Student: The target is a WXG100 family type VII secretion target from Nocardioides.

Target sequence: MIVSGKLALDRNAHATASTSLSSRLQDIEARRRTAESTVGSLLASWRGDASAHFTTRWQEWDDAANEVIDSLSALLAALDLAREELVDVDESIVVVPRQLDRRLG

Starting antibody Fv: VH: QVQLVQSGAEVKKPGASVKVSCKASGYTFIVLSISWVRQAPGQGIEWMGWIEPLRDKTNYAQKVQGRVTMTTDRSTSTAYMDLRSLRSDDTAVYYCARGGRWSSRQEHPYDGLPVWGQGTTVTVSS VL: DVVMTQSPLSLPVTLGQPASISCRSSQSLLHSNGNNYLNWFQQRPGQSPRRLIYKASNRSSGVPDRFSGSGSGTDFTLKISRVEAEDVGFYYCMQNVQGTYTFGGGTKVEIK

Backbone model:
């Protein structure tokens, strides 16, 4: 395997992971927004001790959901930085020709 | 190959509005903020605000609060800056720049604007 | 609001000579994580700004090693060890510690 070919595979794997995680992140935020809207409608007409307890549990869940979203956002940002570093390294590496690879092989 | 490519130059009259676009490529658009800055002829650089695309969270500089709206289209990875009620002192080159990650627990991106667009000249004259 | 003050405003230099630009902030740029969130930008005539230095002393990718940054807290310095013709232009410091971006007033570097 030539060095350039291996680095190209690493960049493709990073790009695929970033795209997949970006789709998942958008889906999670969309679901959180839907849940938030539904809970808002429920609480608009619901009063009493039970609704107060539900509100507390909802806040805990929403806080946890936002932490997951923030963590995935941070992960995506880190993957972009790592991919940018791999491209910089690849541009400085001398490519071994395929003809030489076949003869060694 | 992170790139920010901006829309072309605009000539406007006082009282009009302008909308500048900034198309991003080469990174995950939805998790990093876009800042807008401007530079009047012969002057220094003035920050106008930023937007985070995932949640449409914005933060505008005091000087332009009330006249600026920043939006994004996540499907095209494009950020927009709309400046209303233009005055002659809004004549400037407007830049978009990639900022840092925003989070719900920390409202401040910490990235130092590593990538900039090519600039969009907006001229406001009578 | 963090106020950023640069000096000098104009810096005529001779080719090959060192140059030094100072930036002072009204508040500390040292974050609790130990980093100083101070950046330096170069703007050549007719071009977009280009980041040279981030976190006070780290060179951005592709920036020549004749550029170096130093300092901590409120006082920061950009040094050019040997000025070249391509170094002509404006230099700006910028803070990003408090959720807004504040630029210094700029320093014009020109060849004598």
């Amino acid at each position: 395997m030539i060095v350039s070919g291996k680095l190209a595979l690493d960049r493709n794997a990073h790009a695929t992971a970033s795209t997949s995680l970006s789709s998942r992140l958008q889906d999670i935020e969309a679901r959180r927004r839907t849940a938030e809207s539904t809970v808002g409608s429920l609480l608009a007409s619901w009063r009493g001790d039970a609704s107060a307890h539900f509100t507390t549990r909802w806040q805990e869940w929403d806080d946890a959901a936002n932490e997951v979203i923030d963590s995935l956002s941070a992960l995506l940002a880190a993957l972009d930085l790592a991919r940018e570093e791999l491209v910089d390294v690849d541009e400085s590496i001398v490519v071994v020709p395929r003809q030489l690879d076949r003869r060694l092989g | 190959q992170v790139q920010l490519v901006q829309s072309g130059a605009e000539v406007k009259k006082p009282g009009a509005s302008v909308k500048v676009s900034c198309k991003a490529s080469g990174y995950t658009f939805i998790v990093l903020s876009i800042s807008w800055v401007r530079q009047a002829p012969g002057q220094g650089i003035e920050w106008m605000g930023w937007i985070e695309p995932l949640r449409d969270k914005t933060n505008y500089a005091q000087k332009v609060q009330g006249r600026v709206t920043m939006t994004t289209d996540r499907s095209t990875s494009t950020a927009y800056m709309d400046l209303r009620s233009l005055r002659s002192d809004d004549t400037a080159v407007y830049y978009c720049a990639r900022g840092g990650r925003w989070s719900s627990r920390q409202e401040h991106p910490y990235d130092g604007l590593p990538v900039w667009g090519q600039g969009t000249t907006v001229t406001v004259s009578s | 609001d963090v106020v950023m003050t640069q000096s000098p405003l104009s810096l005529p230099v001779t080719l090959g000579q060192p140059a030094s630009i100072s930036c002072r902030s009204s508040q500390s740029l040292l974050h609790s994580n130990g980093n100083n969130y101070l950046n330096w930008f170069q703007q050549r005539p007719g071009q977009s700004p280009r980041r040279l230095i981030y976190k006070a002393s780290n060179r951005s990718s592709g920036v020549p090693d004749r550029f170096s940054g130093s300092g901590s807290g409120t006082d920061f310095t950009l040094k050019i060890s040997r000025v070249e013709a391509e170094d002509v232009g404006f230099y700006y410091c910028m803070q990003n510690v408090q959720g807004t971006y504040t630029f210094g007033g700029g320093t014009k570097v020109e060849i004598k």

Tutor: Every structure and binding outcome here is computed, not measured.

Student: Numbering sequentially along each chain, what does L54H do in CDR-H2 of the heavy chain (HC)?

Tutor: It is predicted to weaken binding. HC Leu54 rests against target Leu25, Gln26 and Glu29. Histidine instead hydrogen-bonds to target Asn66 and Asp70, the binder shifts, and HC Thr28 loses its hydrogen bonds to target Asp80. The new polar contacts apparently fail to compensate.

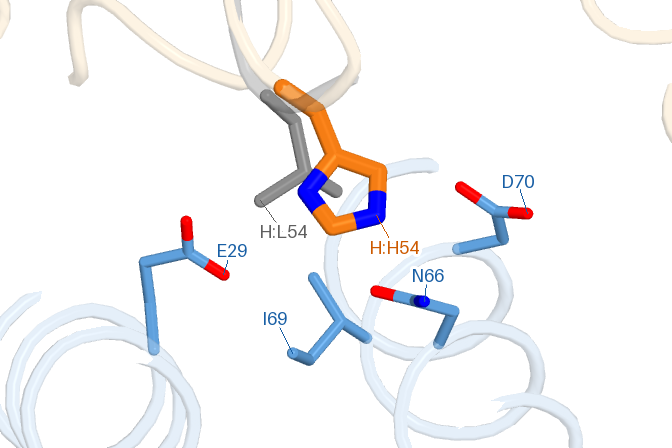
HC L54H near target Glu29, Asn66, Ile69 and Asp70, with the old binder overlaid on the new pose (old side chain gray, new orange, target blue). These views use one predicted model apiece and draw its polar contacts as dashes; a bond that most other predictions lack is treated as absent in the text.

Student: What about HC R105H, in CDR-H3?

Tutor: Predicted binding is about the same. A salt bridge to target Glu67 becomes a hydrogen bond and the packing remains, so a full positive charge seems unnecessary. The starting design remains the current lead.

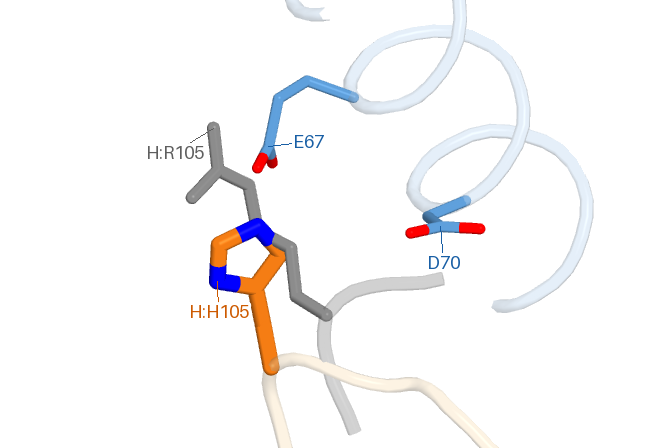
HC R105H with target Glu67 and Asp70.

Student: And HC W102F, in that same loop?

Tutor: This design is predicted to bind more tightly and becomes the current lead. Both rings only graze the target, so the benefit may be indirect. The binder repositions, letting HC Arg101 hydrogen-bond to the backbone of target Ser92 and Val95, while HC Ser104 settles against target Asn66.

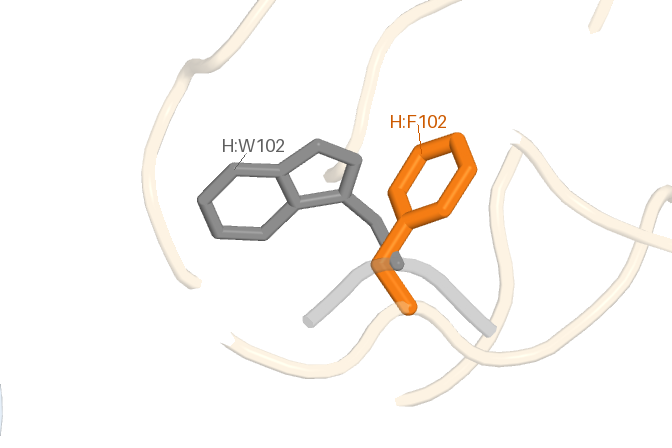
HC W102F, with the old binder overlaid on the new pose.

Student: With that carried forward, how does HC S104W fare?

Tutor: By the model, it is about as likely to bind, and serine stays. Tryptophan gives up the hydrogen bonds to target Asp70 but spreads across target Asp63, Asn66 and Glu67, plausibly an even exchange.

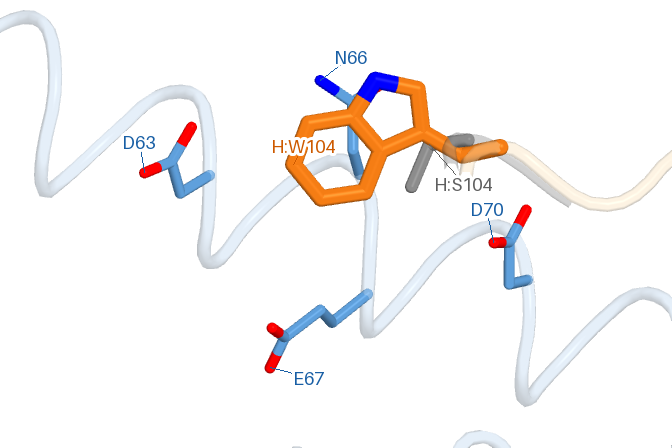
HC S104W with target Asp63, Asn66, Glu67 and Asp70.

Student: What happens with HC L54N?

Tutor: The variant is predicted to bind more weakly. Asparagine still touches target Glu29 but loses target Leu25 and Gln26, along with the backbone hydrogen bond to target Arg33. It resembles leucine in size, which suggests that nonpolar character matters here.

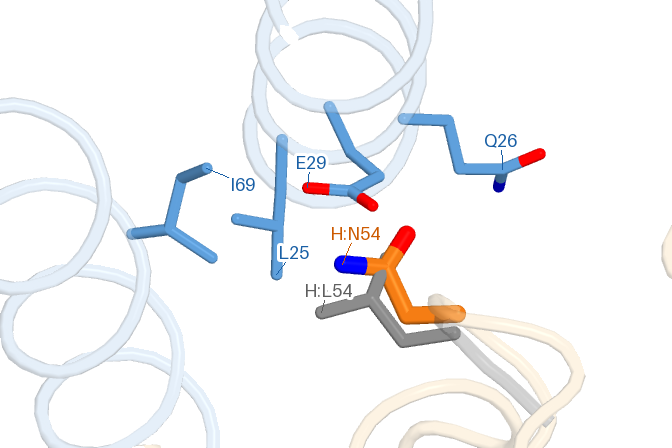
HC L54N with target Leu25, Gln26, Glu29 and Ile69.

Student: And HC D111W, in CDR-H3?

Tutor: It is less likely to bind, by the model. Aspartate only brushes target Asp90 and Ile93, whereas tryptophan lies against target Leu81. But the binder moves, breaking hydrogen bonds from HC Arg101 to target Val95 and from the backbone of light-chain (LC) Ser61 to target Asp88.

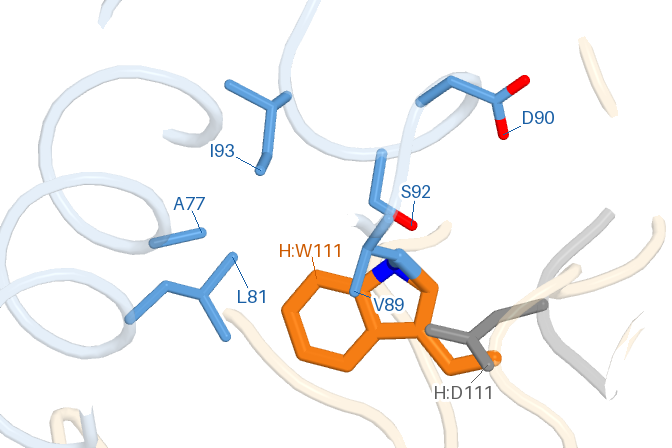
HC D111W with target Leu81, Asp90 and Ile93.

Student: What does a smaller ring do, as in HC D111F?

Tutor: This substitution is also predicted to weaken binding. Phenylalanine reaches target Leu81 and Asp88, yet the same hydrogen bonds disappear, as does the one from HC Arg101 to target Ser92. The added packing seems not to repay the rearrangement.

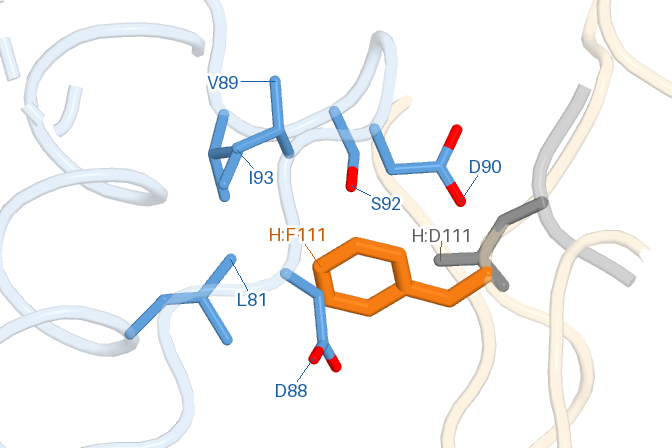
HC D111F with target Leu81, Asp88, Asp90 and Ile93.

Student: Next door, what about HC Y110F?

Tutor: Predicted binding holds steady, and tyrosine stays. Either ring merely skims target Asp90 and Ser92, so the hydroxyl appears to contribute little.

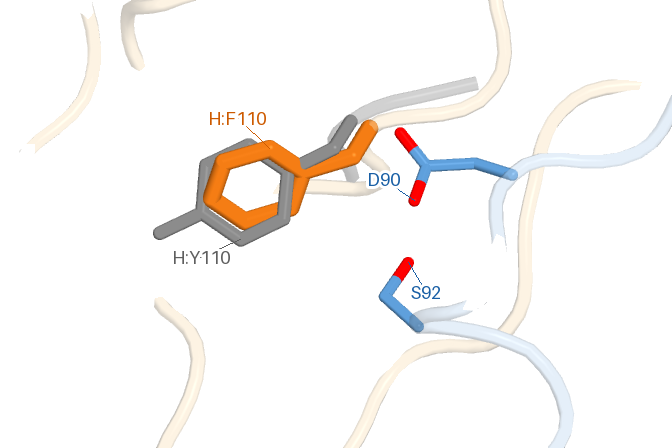
HC Y110F with target Asp90 and Ser92.

Student: How does the trial of HC D111L go?

Tutor: The design is predicted to bind more weakly. Leucine meets target Val89, but again the binder shifts and loses those hydrogen bonds to target Val95 and Asp88. Aspartate may support an arrangement that hydrophobic replacements disturb, despite making little contact itself.

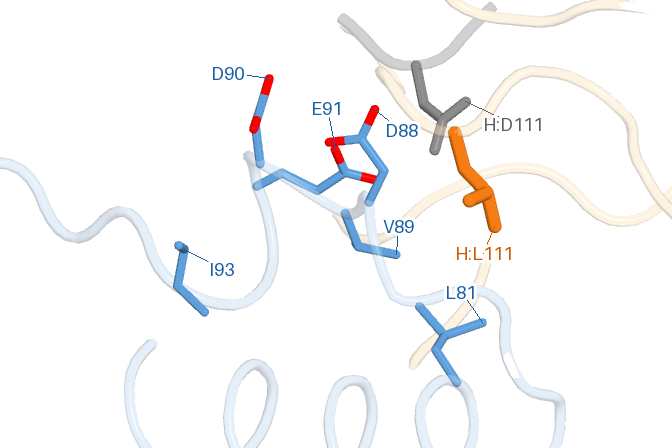
HC D111L with target Asp88, Val89, Asp90 and Ile93.

Student: What about HC L54R?

Tutor: By the model, it is less likely to bind. Arginine forms salt bridges with target Glu29 and Asp70, but leaves target Leu25 and approaches the target's positive Arg32. HC Thr28 also loses its hydrogen bonds to target Asp80. Histidine, asparagine and arginine all forfeit the packing against target Leu25, a plausible common cause.

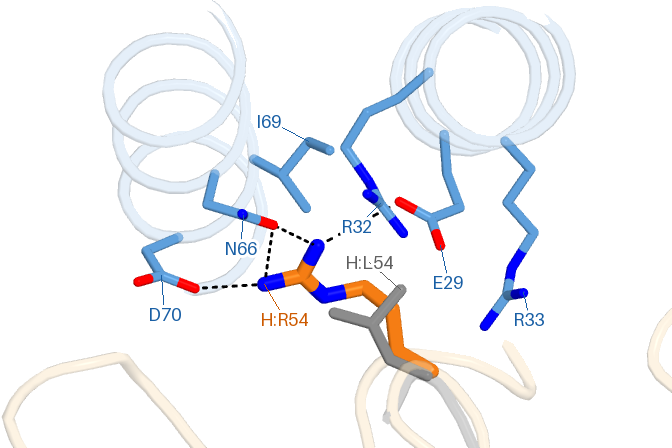
HC L54R near target Glu29, Arg32 and Asp70, with the old binder overlaid on the new pose.

Student: And HC I30L, in CDR-H1?

Tutor: There is no clear change in predicted binding, so isoleucine stays. Leucine lets go of target Ser22 but still covers target Leu25 and Gln26, which these similar side chains seem to do equally well.

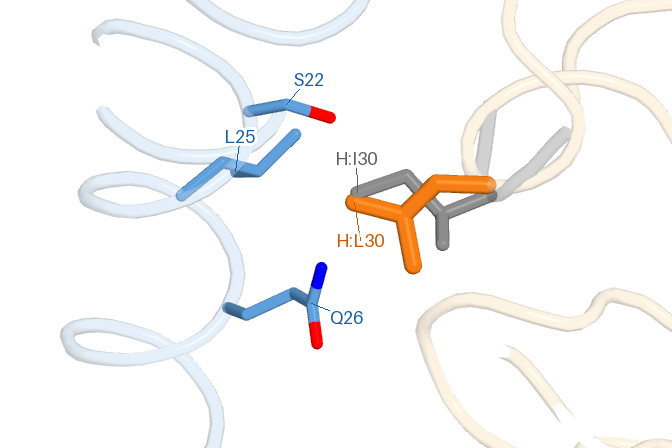
HC I30L with target Ser22, Leu25 and Gln26.

Student: What does HC S104G do?

Tutor: It is predicted to weaken binding. Glycine keeps the backbone hydrogen bond to target Asp70 but loses the side-chain one and the contact with target Asn66. HC Arg105 also loses its salt bridge to target Glu67. Since tryptophan is tolerated here, lost packing or a floppier loop is a likelier cause than the missing hydroxyl alone.

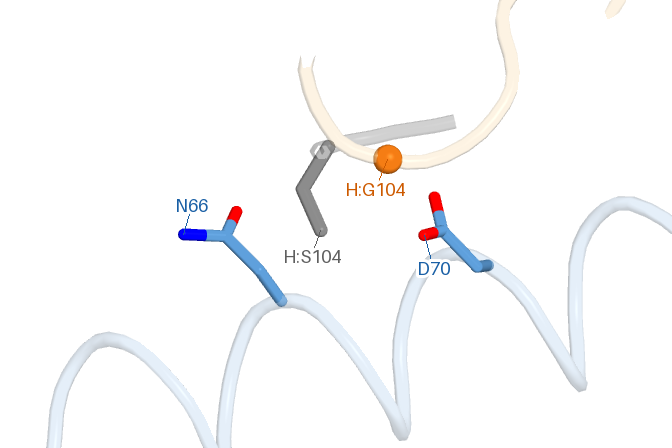
HC S104G with target Asn66 and Asp70.

Student: And its neighbor, HC S103R?

Tutor: The model finds it about as likely to bind, and it is not adopted. Serine sits against target Asp70, which arginine hardly reaches. HC Ser104 loses its hydrogen bonds there too, but a new salt bridge from HC Arg105 to target Asp62 may compensate.

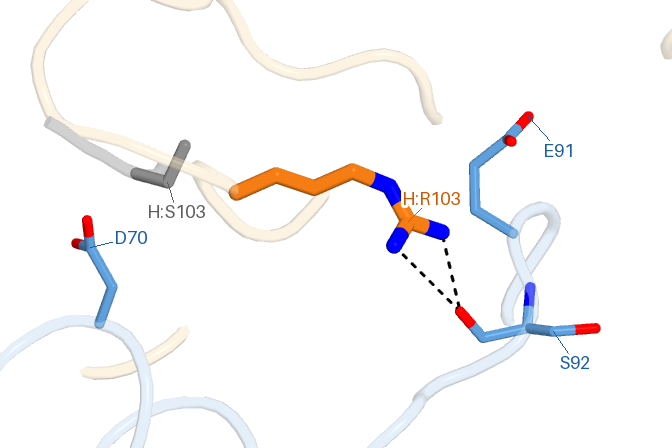
HC S103R with target Asp70, Glu91 and Ser92.

Student: What comes of HC T28D, in CDR-H1?

Tutor: This variant is predicted to bind more weakly. Threonine touches target Leu76 and hydrogen-bonds to target Asp80 through both backbone and side chain. Aspartate retains only the backbone bond, though it adds one to target Ser22. A carboxylate probably suits this spot poorly, lacking both threonine's methyl group and its hydrogen-bond donor.

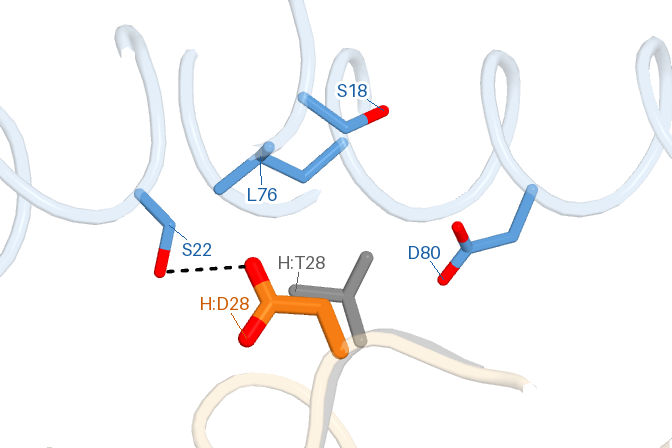
HC T28D with target Ser22, Leu76 and Asp80.

Student: And HC L32F, in the same loop?

Tutor: It is predicted to strengthen binding and joins HC W102F in the current lead. Leucine contacts target Ile93, whereas phenylalanine lies against the target helix at Ala77 and Asp80. The binder shifts, bringing HC Val31 onto target Ala77 and HC Val2 onto target Glu84, while HC Arg55 switches its salt bridge from target Asp70 to target Glu29. The small alanine may leave room for a broad ring to nestle against the helix.

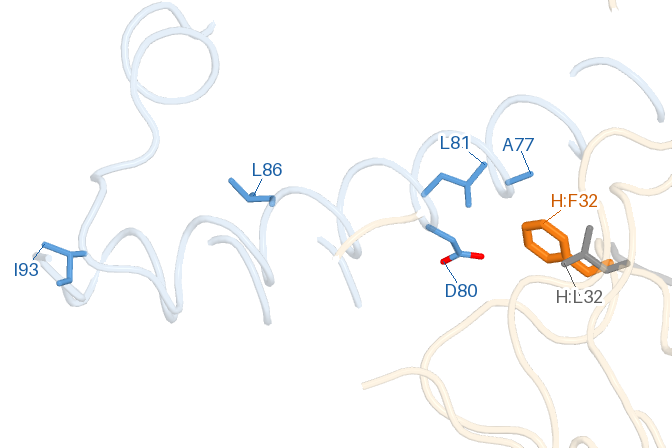
HC L32F with target Ala77, Asp80 and Ile93.

Student: From there, what does HC I30F do?

Tutor: It makes the design less likely to bind, by the model. The ring adds target Ser22 to the existing contacts with target Leu25 and Gln26. However, HC Thr28 comes off target Leu76, and HC Arg55 returns to target Asp70. As leucine is tolerated earlier, the extra bulk may be displacing neighbors.

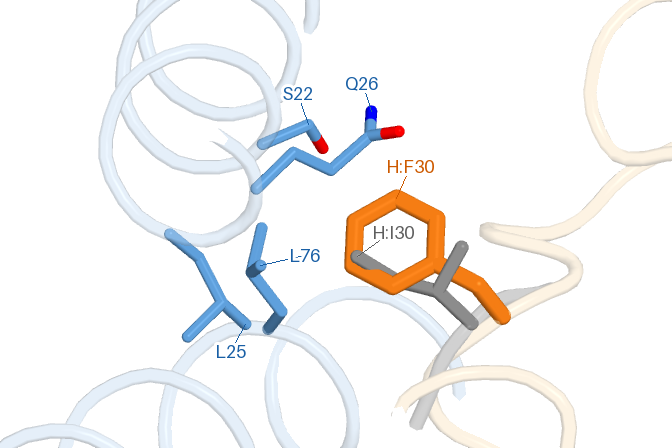
HC I30F with target Ser22, Leu25, Gln26 and Leu76.

Student: Which design is best overall?

Tutor: The one carrying HC W102F and HC L32F. By the model, it is far more likely to bind than the starting design, although confidence in its interface is only moderate.

Its sequence: VH: QVQLVQSGAEVKKPGASVKVSCKASGYTFIVFSISWVRQAPGQGIEWMGWIEPLRDKTNYAQKVQGRVTMTTDRSTSTAYMDLRSLRSDDTAVYYCARGGRFSSRQEHPYDGLPVWGQGTTVTVSS VL: DVVMTQSPLSLPVTLGQPASISCRSSQSLLHSNGNNYLNWFQQRPGQSPRRLIYKASNRSSGVPDRFSGSGSGTDFTLKISRVEAEDVGFYYCMQNVQGTYTFGGGTKVEIK

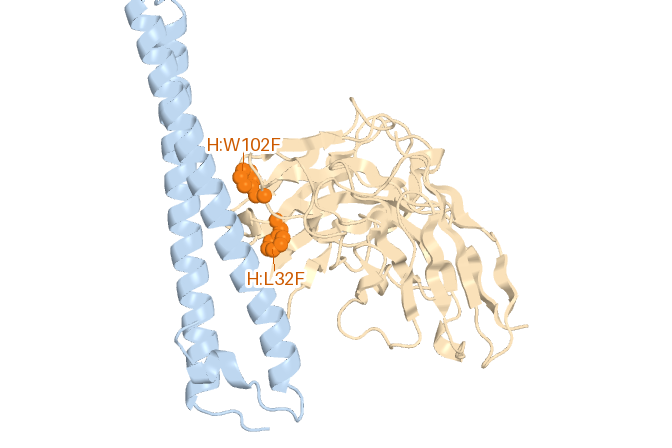
The final complex, with the target pale blue, the binder pale orange, and the HC L32F and HC W102F side chains as orange spheres.

Student: So what does this target want from a binder?

Tutor: The predictions favor nonpolar packing along its helices, with polar partners for its acidic residues. For packing, they favor HC Phe32 and HC Val31 over target Ala77, HC Phe102 against target Ile69 and Ser73, and medium aliphatic side chains at HC positions 30 and 54 beside target Leu25. For polar contacts, HC Thr28 pairs with target Asp80, HC Ser104 with target Asp70, and LC Ser61 with target Asp88, while HC Arg55 and HC Arg98 form salt bridges with target Glu29 and Glu84, respectively.

On the HC, the predictions disfavor polar or charged residues at 54, hydrophobic replacements for Asp111, aspartate at 28, phenylalanine at 30 and glycine at 104. Several of these make new contacts, but at the expense of existing ones.